# Side-chain swaps in a minibinder against an ABM domain-containing protein

The target was an ABM domain-containing protein from Actinomycetes, and the binder was a helical miniprotein of 94 residues. All structures and binding effects described here were predicted by computation, not measured.

Target sequence: MSYCAEIVRFTLADSDVDTFLARRQDAIKEVKAAHPKLWSVPMCSRRADGRWVDVWIYETEEAAKTANADAANLPKFLAMVELLDNLDIEATHMPAGAVSPL

Starting design: SPEEIAVKTLLEYFREFVKKNPKEREQILEAAEKALSGEISGDEGYKQVISILSKANKAGRVVAYFFLSAVGFFGLDPLDLLQEMKNVALNPDN

Computed backbone of the complex, before any changes:
Amino acid sequence: MSYCAEIVRFTLADSDVDTFLARRQDAIKEVKAAHPKLWSVPMCSRRADGRWVDVWIYETEEAAKTANADAANLPKFLAMVELLDNLDIEATHMPAGAVSPL
Amino acid sequence: SPEEIAVKTLLEYFREFVKKNPKEREQILEAAEKALSGEISGDEGYKQVISILSKANKAGRVVAYFFLSAVGFFGLDPLDLLQEMKNVALNPDN
Repeated sequence: MSYCAEIVRFTLADSDVDTFLARRQDAIKEVKAAHPKLWSVPMCSRRADGRWVDVWIYETEEAAKTANADAANLPKFLAMVELLDNLDIEATHMPAGAVSPL
Repeated sequence: SPEEIAVKTLLEYFREFVKKNPKEREQILEAAEKALSGEISGDEGYKQVISILSKANKAGRVVAYFFLSAVGFFGLDPLDLLQEMKNVALNPDN
């Protein structure tokens, strides 16, 4: 059994950070309610070069595909996406053995 | 299939975007033509179109998400999608 970790990269205007973080909380709740196999959203951080990294982990690749295909029906998620510039998304395979307590 | 939904959704959002954004429509057509002709790579054309969409407005960022999802997540060929998007941009009213 392996998880799908989506690595999301973007730039964000400094003036949008608080709005983004609020919309992200709503988006996480919305996606979790509609797609209960959203497993963990463990981090969202800004790199030294100013680019952001956000990680969303689904229980399976199929669950991640289903959620992303459903995004048109997820208005809180799309409201978060509206703030993101230079967006990039990478799907990665995360085996169960890669999960750690810290 | 999720891949078919991803393409359909991308093209539907893109159609509405280009109807409302004629300047970006022309810029995207130019980038798509360059990629389809081989003047630039499909990957470079894809990156240019993402940049145009992301910088335009909120609707453009949503379309950019659906394009990134189709390519980066569902693994669809960016050149095939650029051809489909060119066809939509040339005739956005059908």

The starting design met the target mainly through its fourth helix. There, binder Tyr65 hydrogen-bonded to target Asn68 and lay among the nonpolar side chains of Ala71, Phe77, Val81, Leu87 and Ile89, while binder Phe66 covered target Ala71, Ala72 and Leu78. Earlier in the helix, binder Lys58 and Arg61 leaned on target Glu82. Further along, binder Leu68 met target Leu87 and Asp88, and binder Phe73 and Phe74 settled around target Lys65. From the binder's first helix, Glu3 formed a salt bridge with that lysine, and Ile5 and Tyr13 touched target Ala69 and Ala72, respectively.

Each round changed the template, meaning the best design so far, and was judged against it.

1. F74Y was computed to be unfavorable. In the fourth helix, binder Phe74 had rested against target Lys65, Asn68 and Ala69. Tyrosine hydrogen-bonded to the backbone of Lys65 and Ala69 but stayed packed only against Lys65. The new bonds probably did not repay the lost packing and the cost of stripping water from a hydroxyl.

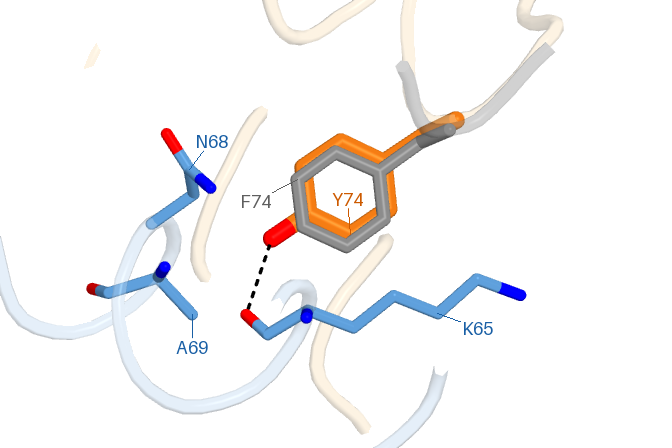
F74Y is shown beside target Lys65, Asn68 and Ala69, with the old side chain in gray, the new one in orange and target residues in blue. The close-ups each come from a single predicted structure, whose polar contacts are dashed; some don't hold up in repeat predictions, and the text doesn't count them.

2. F66V and F74W together were strongly disfavored by the calculation. The two binder phenylalanines had covered target residues including Lys65, Ala69, Ala72 and Leu78. With one shrunk and the other enlarged, the binder could not be placed reliably, and neither swap could be blamed alone.

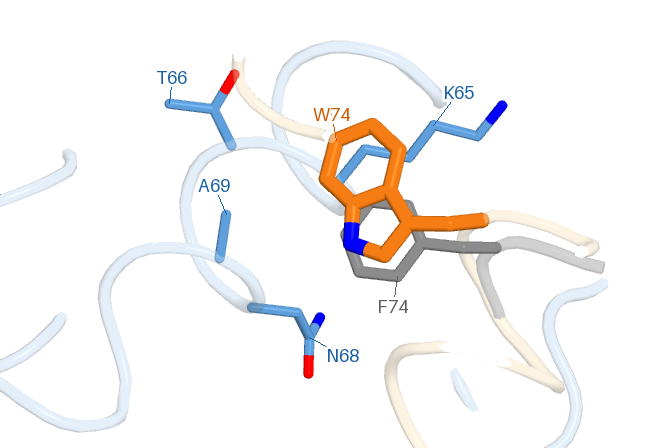
F74W is shown with target Lys65, Thr66, Asn68 and Ala69.

3. The predicted effect of K58Y was negative. Tyrosine kept this fourth-helix position against target Glu82 and removed a positive charge near target Arg23, which might have been expected to help. Binder Arg61 also gained a salt bridge to target Asp85, although binder Phe73 lost target Cys4. These contacts did not readily explain the result.

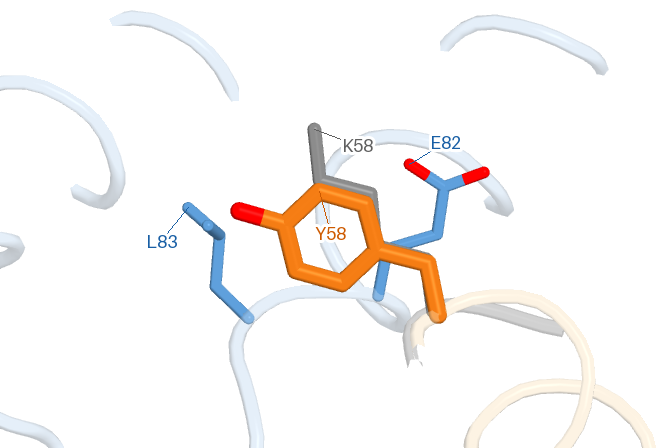
K58Y is shown next to target Glu82 and Leu83.

4. Y46K was favored by the calculation and entered the template. Neither side chain at this third-helix position held a lasting contact with the target. Elsewhere, binder Phe73 traded target Cys4 and Lys65 for Ile89, and binder Glu3 lost its salt bridge. An added positive charge may have suited the acidic target, but no direct contact accounted for the gain.

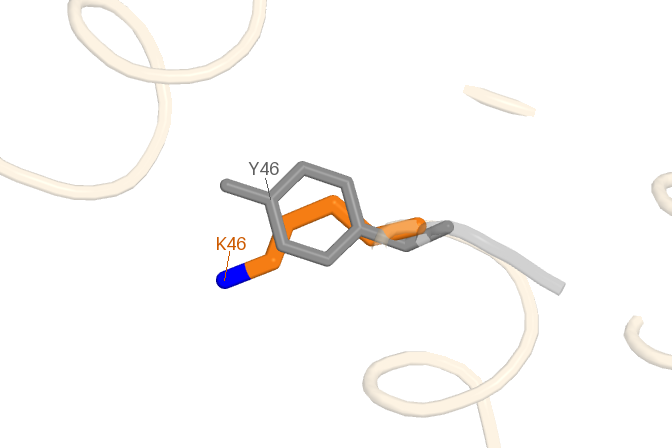
Y46K is shown with no target residue near enough to be drawn.

5. Y65S was computed to be highly unfavorable. Binder Tyr65 had combined broad nonpolar packing with a hydrogen bond to target Asn68. Serine lost that bond and only grazed target Val81, Leu87 and Ile89. A hydroxyl was apparently of little use without the ring that positioned it and filled the surrounding space.

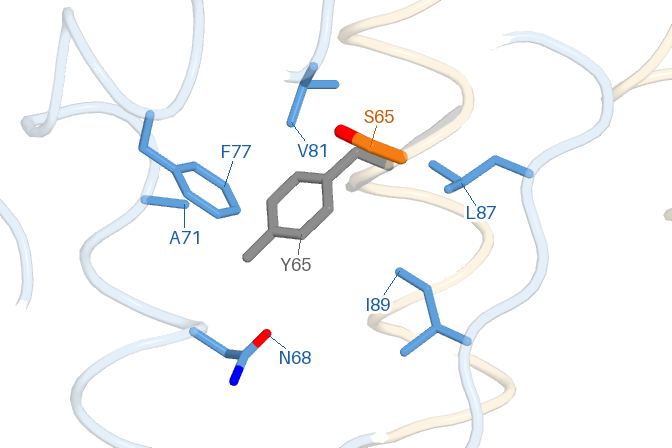
Y65S is shown among target Asn68, Ala71, Phe77, Val81, Leu87 and Ile89.

6. The calculation disfavored Y13I. Binder Tyr13 had reached from the first helix to Ala72 in a target loop, whereas isoleucine found no stable partner. Binder Pro2 picked up target Lys65 and Thr66, but binder Phe73 and Phe74 each gave up some packing. The shorter, branched side chain probably could not span the gap.

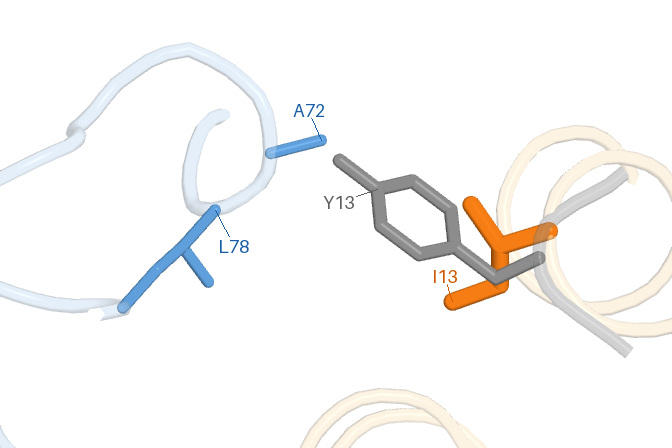
Y13I is shown near target Ala72 and Leu78.

7. S54T with R61S had a negative predicted effect. In the third helix, binder Ser54 had only brushed the target loop from Asp85 to Leu87, and threonine added hydrogen bonds to Asp85 and the Asn86 backbone. At binder position 61, serine bonded to the backbone of target Leu84 instead of Glu82 and lost arginine's packing against Leu84. Binder Tyr65 also slipped off target Leu87. Lost packing may have outweighed the new bonds, though the two swaps were not separated.

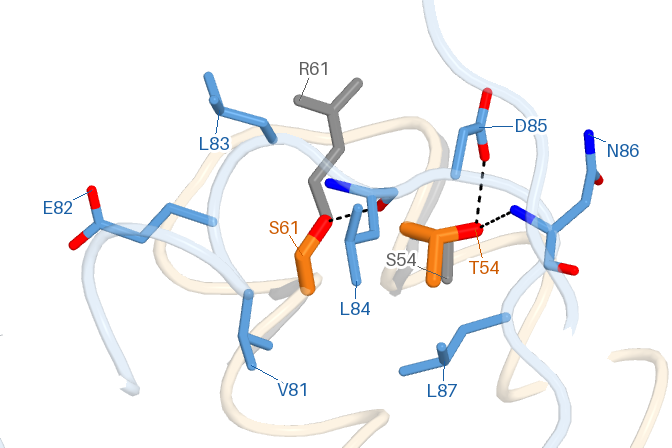
R61S and S54T are shown along the target stretch from Val81 to Leu87.

8. For F66I, the predicted effect was strongly negative. Binder Phe66 had spread over target Ala71, Ala72 and Leu78, but isoleucine held none of them, and neighboring binder Tyr65 lost Ala71 too. New polar contacts elsewhere did not compensate. Hydrophobicity alone seemed insufficient, since this patch appeared to need the reach and flat face of a ring.

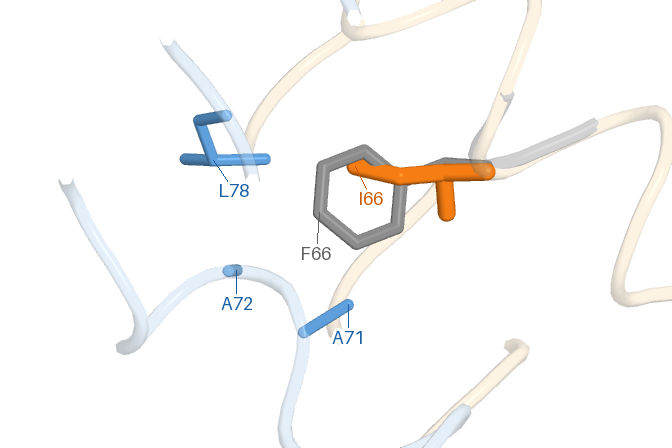
F66I is shown facing target Ala71, Ala72 and Leu78.

9. R61F was heavily disfavored by the calculation. Binder Arg61 had lain along target Glu82 and Leu84 and hydrogen-bonded to the Glu82 backbone. The variant gave no trustworthy binding geometry, so its contacts were unknown. A rigid ring with no hydrogen-bond donor was plausibly a poor match for exposed backbone in an acidic region.

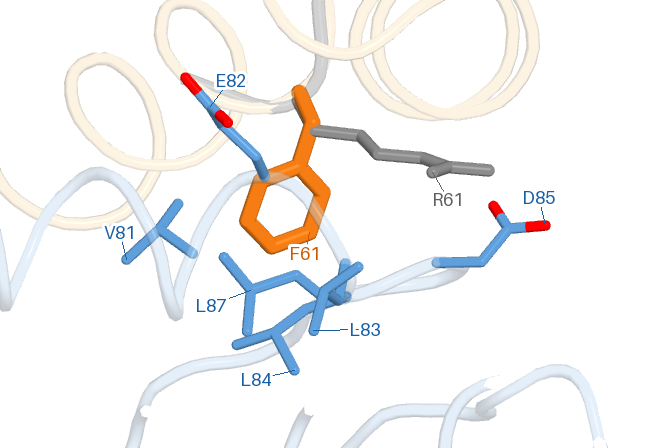
R61F is laid onto the template's pose beside target Val81 through Asp85 and Leu87.

10. S54N with F74A was computed to be roughly neutral, and the template stayed. Unlike serine, binder Asn54 nestled against target Asp85 and Asn86 and hydrogen-bonded to the backbone of Asn86 and Leu87. Binder Ala74 lost the ring's contact with target Ala69 and scarcely reached Lys65. A gain at one site may have offset a loss at the other, or both effects may have been small.

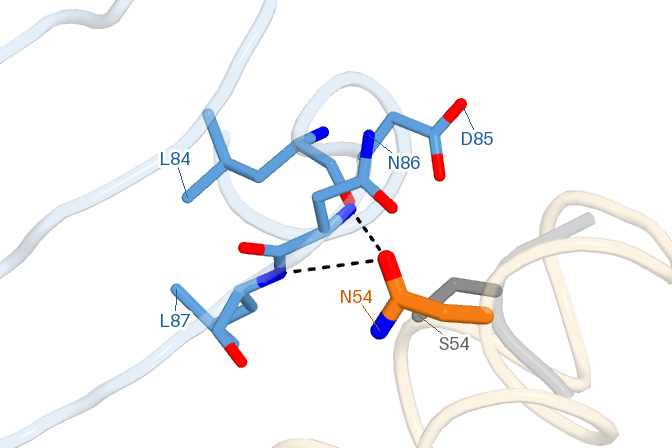
S54N is shown with target Leu84, Asp85, Asn86 and Leu87.

11. Y65L and F66A had a large negative predicted effect. Both binder rings that had covered the nonpolar surface around target Ala71 were gone, and no dependable complex emerged. Their shares could not be separated here, but the result agreed with the single swaps in rounds 5 and 8.

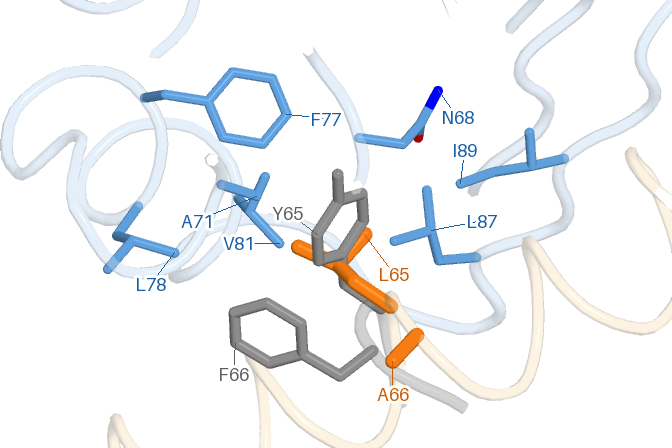
Y65L and F66A are shown among target Asn68, Ala71, Phe77, Leu78, Val81, Leu87 and Ile89.

12. L68W was computed to be unfavorable. Binder Leu68 had touched target Leu87, Asp88 and Ile89, where a loop runs into a strand. Tryptophan added a hydrogen bond to the Leu87 backbone but lost Ile89, suggesting that its bulk fitted poorly against the strand.

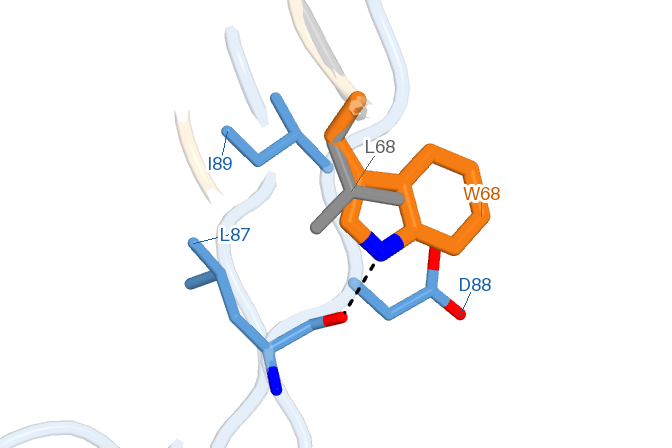
L68W is shown against target Leu87, Asp88 and Ile89.

13. The calculation disfavored Y13H combined with F73Y. Binder His13 made only glancing contact with target Ala72. Binder Tyr73 gained a hydrogen bond to target Glu6 and lost Ala64, while binder Phe66 came away from target Ala71 and Leu78. As in round 6, a shorter residue at position 13 was a plausible cause, though this pair alone could not establish it.

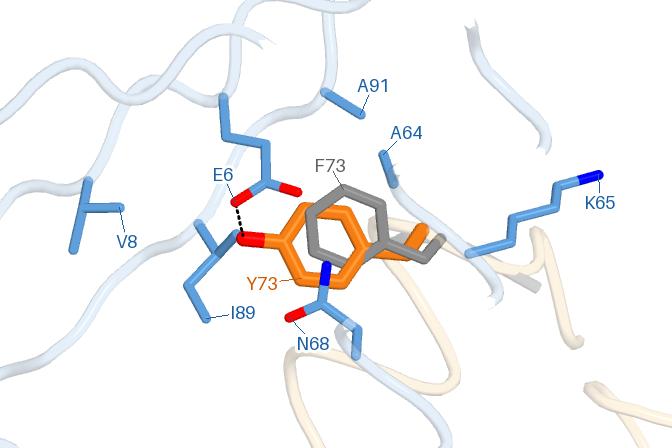
F73Y is shown with target Glu6, Val8, Ala64, Lys65, Asn68, Ile89 and Ala91.

14. S54V was computed to be very unfavorable. Like serine, binder Val54 only skimmed target Asp85 and Asn86, and it no longer reached Leu87. So small a change in contacts did not explain so large a penalty. A branched, nonpolar group may have been ill suited both to the binder's helix and to the polar loop opposite.

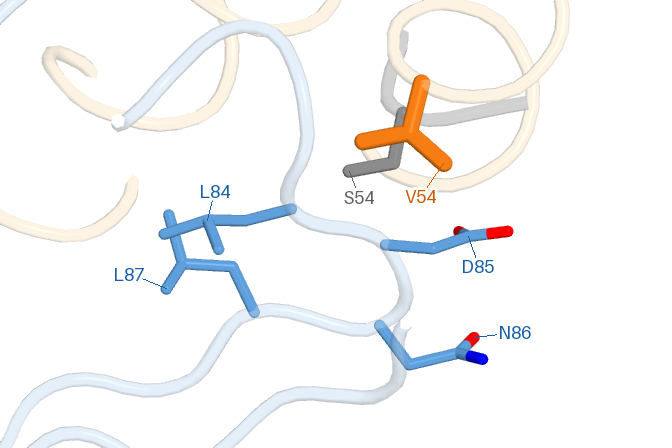
S54V is shown beside target Leu84 through Leu87.

15. F73Y alone had an essentially neutral predicted effect and was not kept. Binder Tyr73 again bonded to target Glu6 and lost Ala64, while retaining Asn68, Ile89 and Ala91. The site evidently tolerated a polar group, which pointed to Y13H as the likelier liability in round 13.

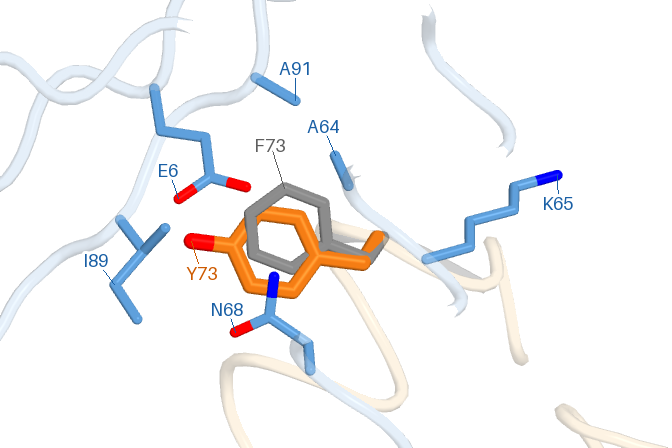
F73Y is shown near target Glu6, Ala64, Lys65, Asn68, Ile89 and Ala91.

16. The predicted effect of L68A was positive, and it joined Y46K in the template. Of leucine's target partners, alanine kept only Ile89. However, binder Ile50 now met target Asn86, binder Pro2 met target Lys65, and binder Glu3 regained its salt bridge. Taken with round 12, this suggested that a small side chain here let the surrounding helices settle more comfortably.

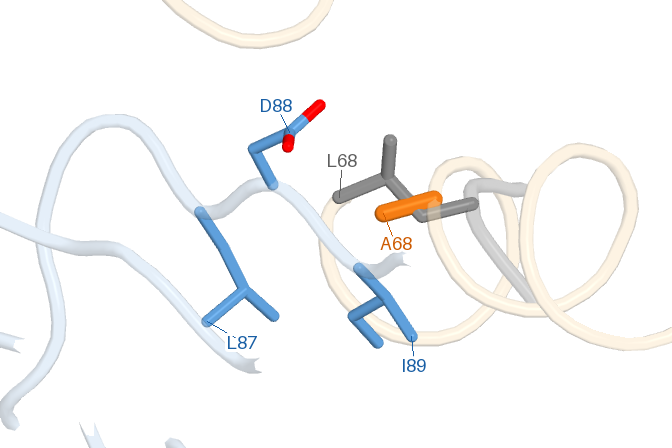
L68A is shown opposite target Leu87, Asp88 and Ile89.

17. P2L with F73Q was computed to be favorable, and both were carried forward. At the start of the first helix, binder Leu2 extended proline's contact with target Lys65 to Thr66. Binder Gln73 gave up target Glu6 and Ala91 and lay against Ala64, Lys65 and Asn68, while binder Ser69 gained a hydrogen bond to Asn68. The pair probably improved the fit along this target helix, but neither swap could be credited alone.

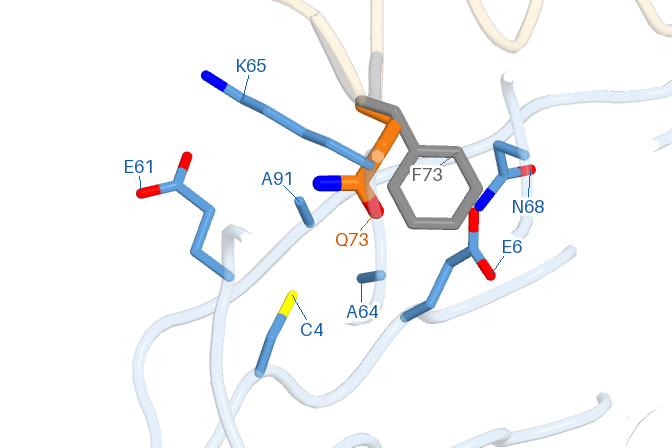
F73Q is shown with target Cys4, Glu6, Glu61, Ala64, Lys65, Asn68 and Ala91.

The best design carried P2L, Y46K, L68A and F73Q, and the calculation strongly favored it over the start.

Final design: SLEEIAVKTLLEYFREFVKKNPKEREQILEAAEKALSGEISGDEGKKQVISILSKANKAGRVVAYFFASAVGQFGLDPLDLLQEMKNVALNPDN

Its interface was predicted with confidence. Binder Lys46 now formed a salt bridge with target Asp88, a possible clue to round 4, and binder Arg61 formed one with target Asp85. Binder Ser54 hydrogen-bonded to the backbone of target Asn86, and binder Gly72 made a backbone-to-backbone hydrogen bond with target Ala91.

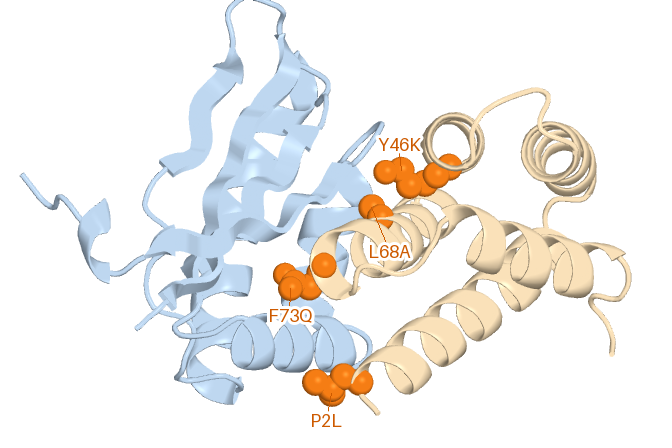
The whole final complex is shown with the target in pale blue, the binder in pale orange and side chains that differ from the start as orange spheres.

Against this target, the predictions favored an aromatic core of binder Tyr65 and Phe66 over the nonpolar surface around target Ala71, with the tyrosine bonded to target Asn68. Toward the acidic stretch from target Glu82 to Asp88, they favored binder Lys46, Lys58 and Arg61, along with an unbranched serine, or perhaps asparagine, at position 54. Binder position 68 did best when small, and position 13 with tyrosine's reach. Along the target helix bearing Lys65, the preferred binder combination was Leu2, Gln73 and Phe74, although position 73 also accepted a ring and Ala74 was tolerated alongside Asn54. The predictions argued against shrinking the core rings, placing aromatics at binder positions 58 or 61, putting valine at 54, or adding bulk at 68 or 74. An extra hydrogen bond gained at the expense of packing was not enough by itself to improve predicted binding.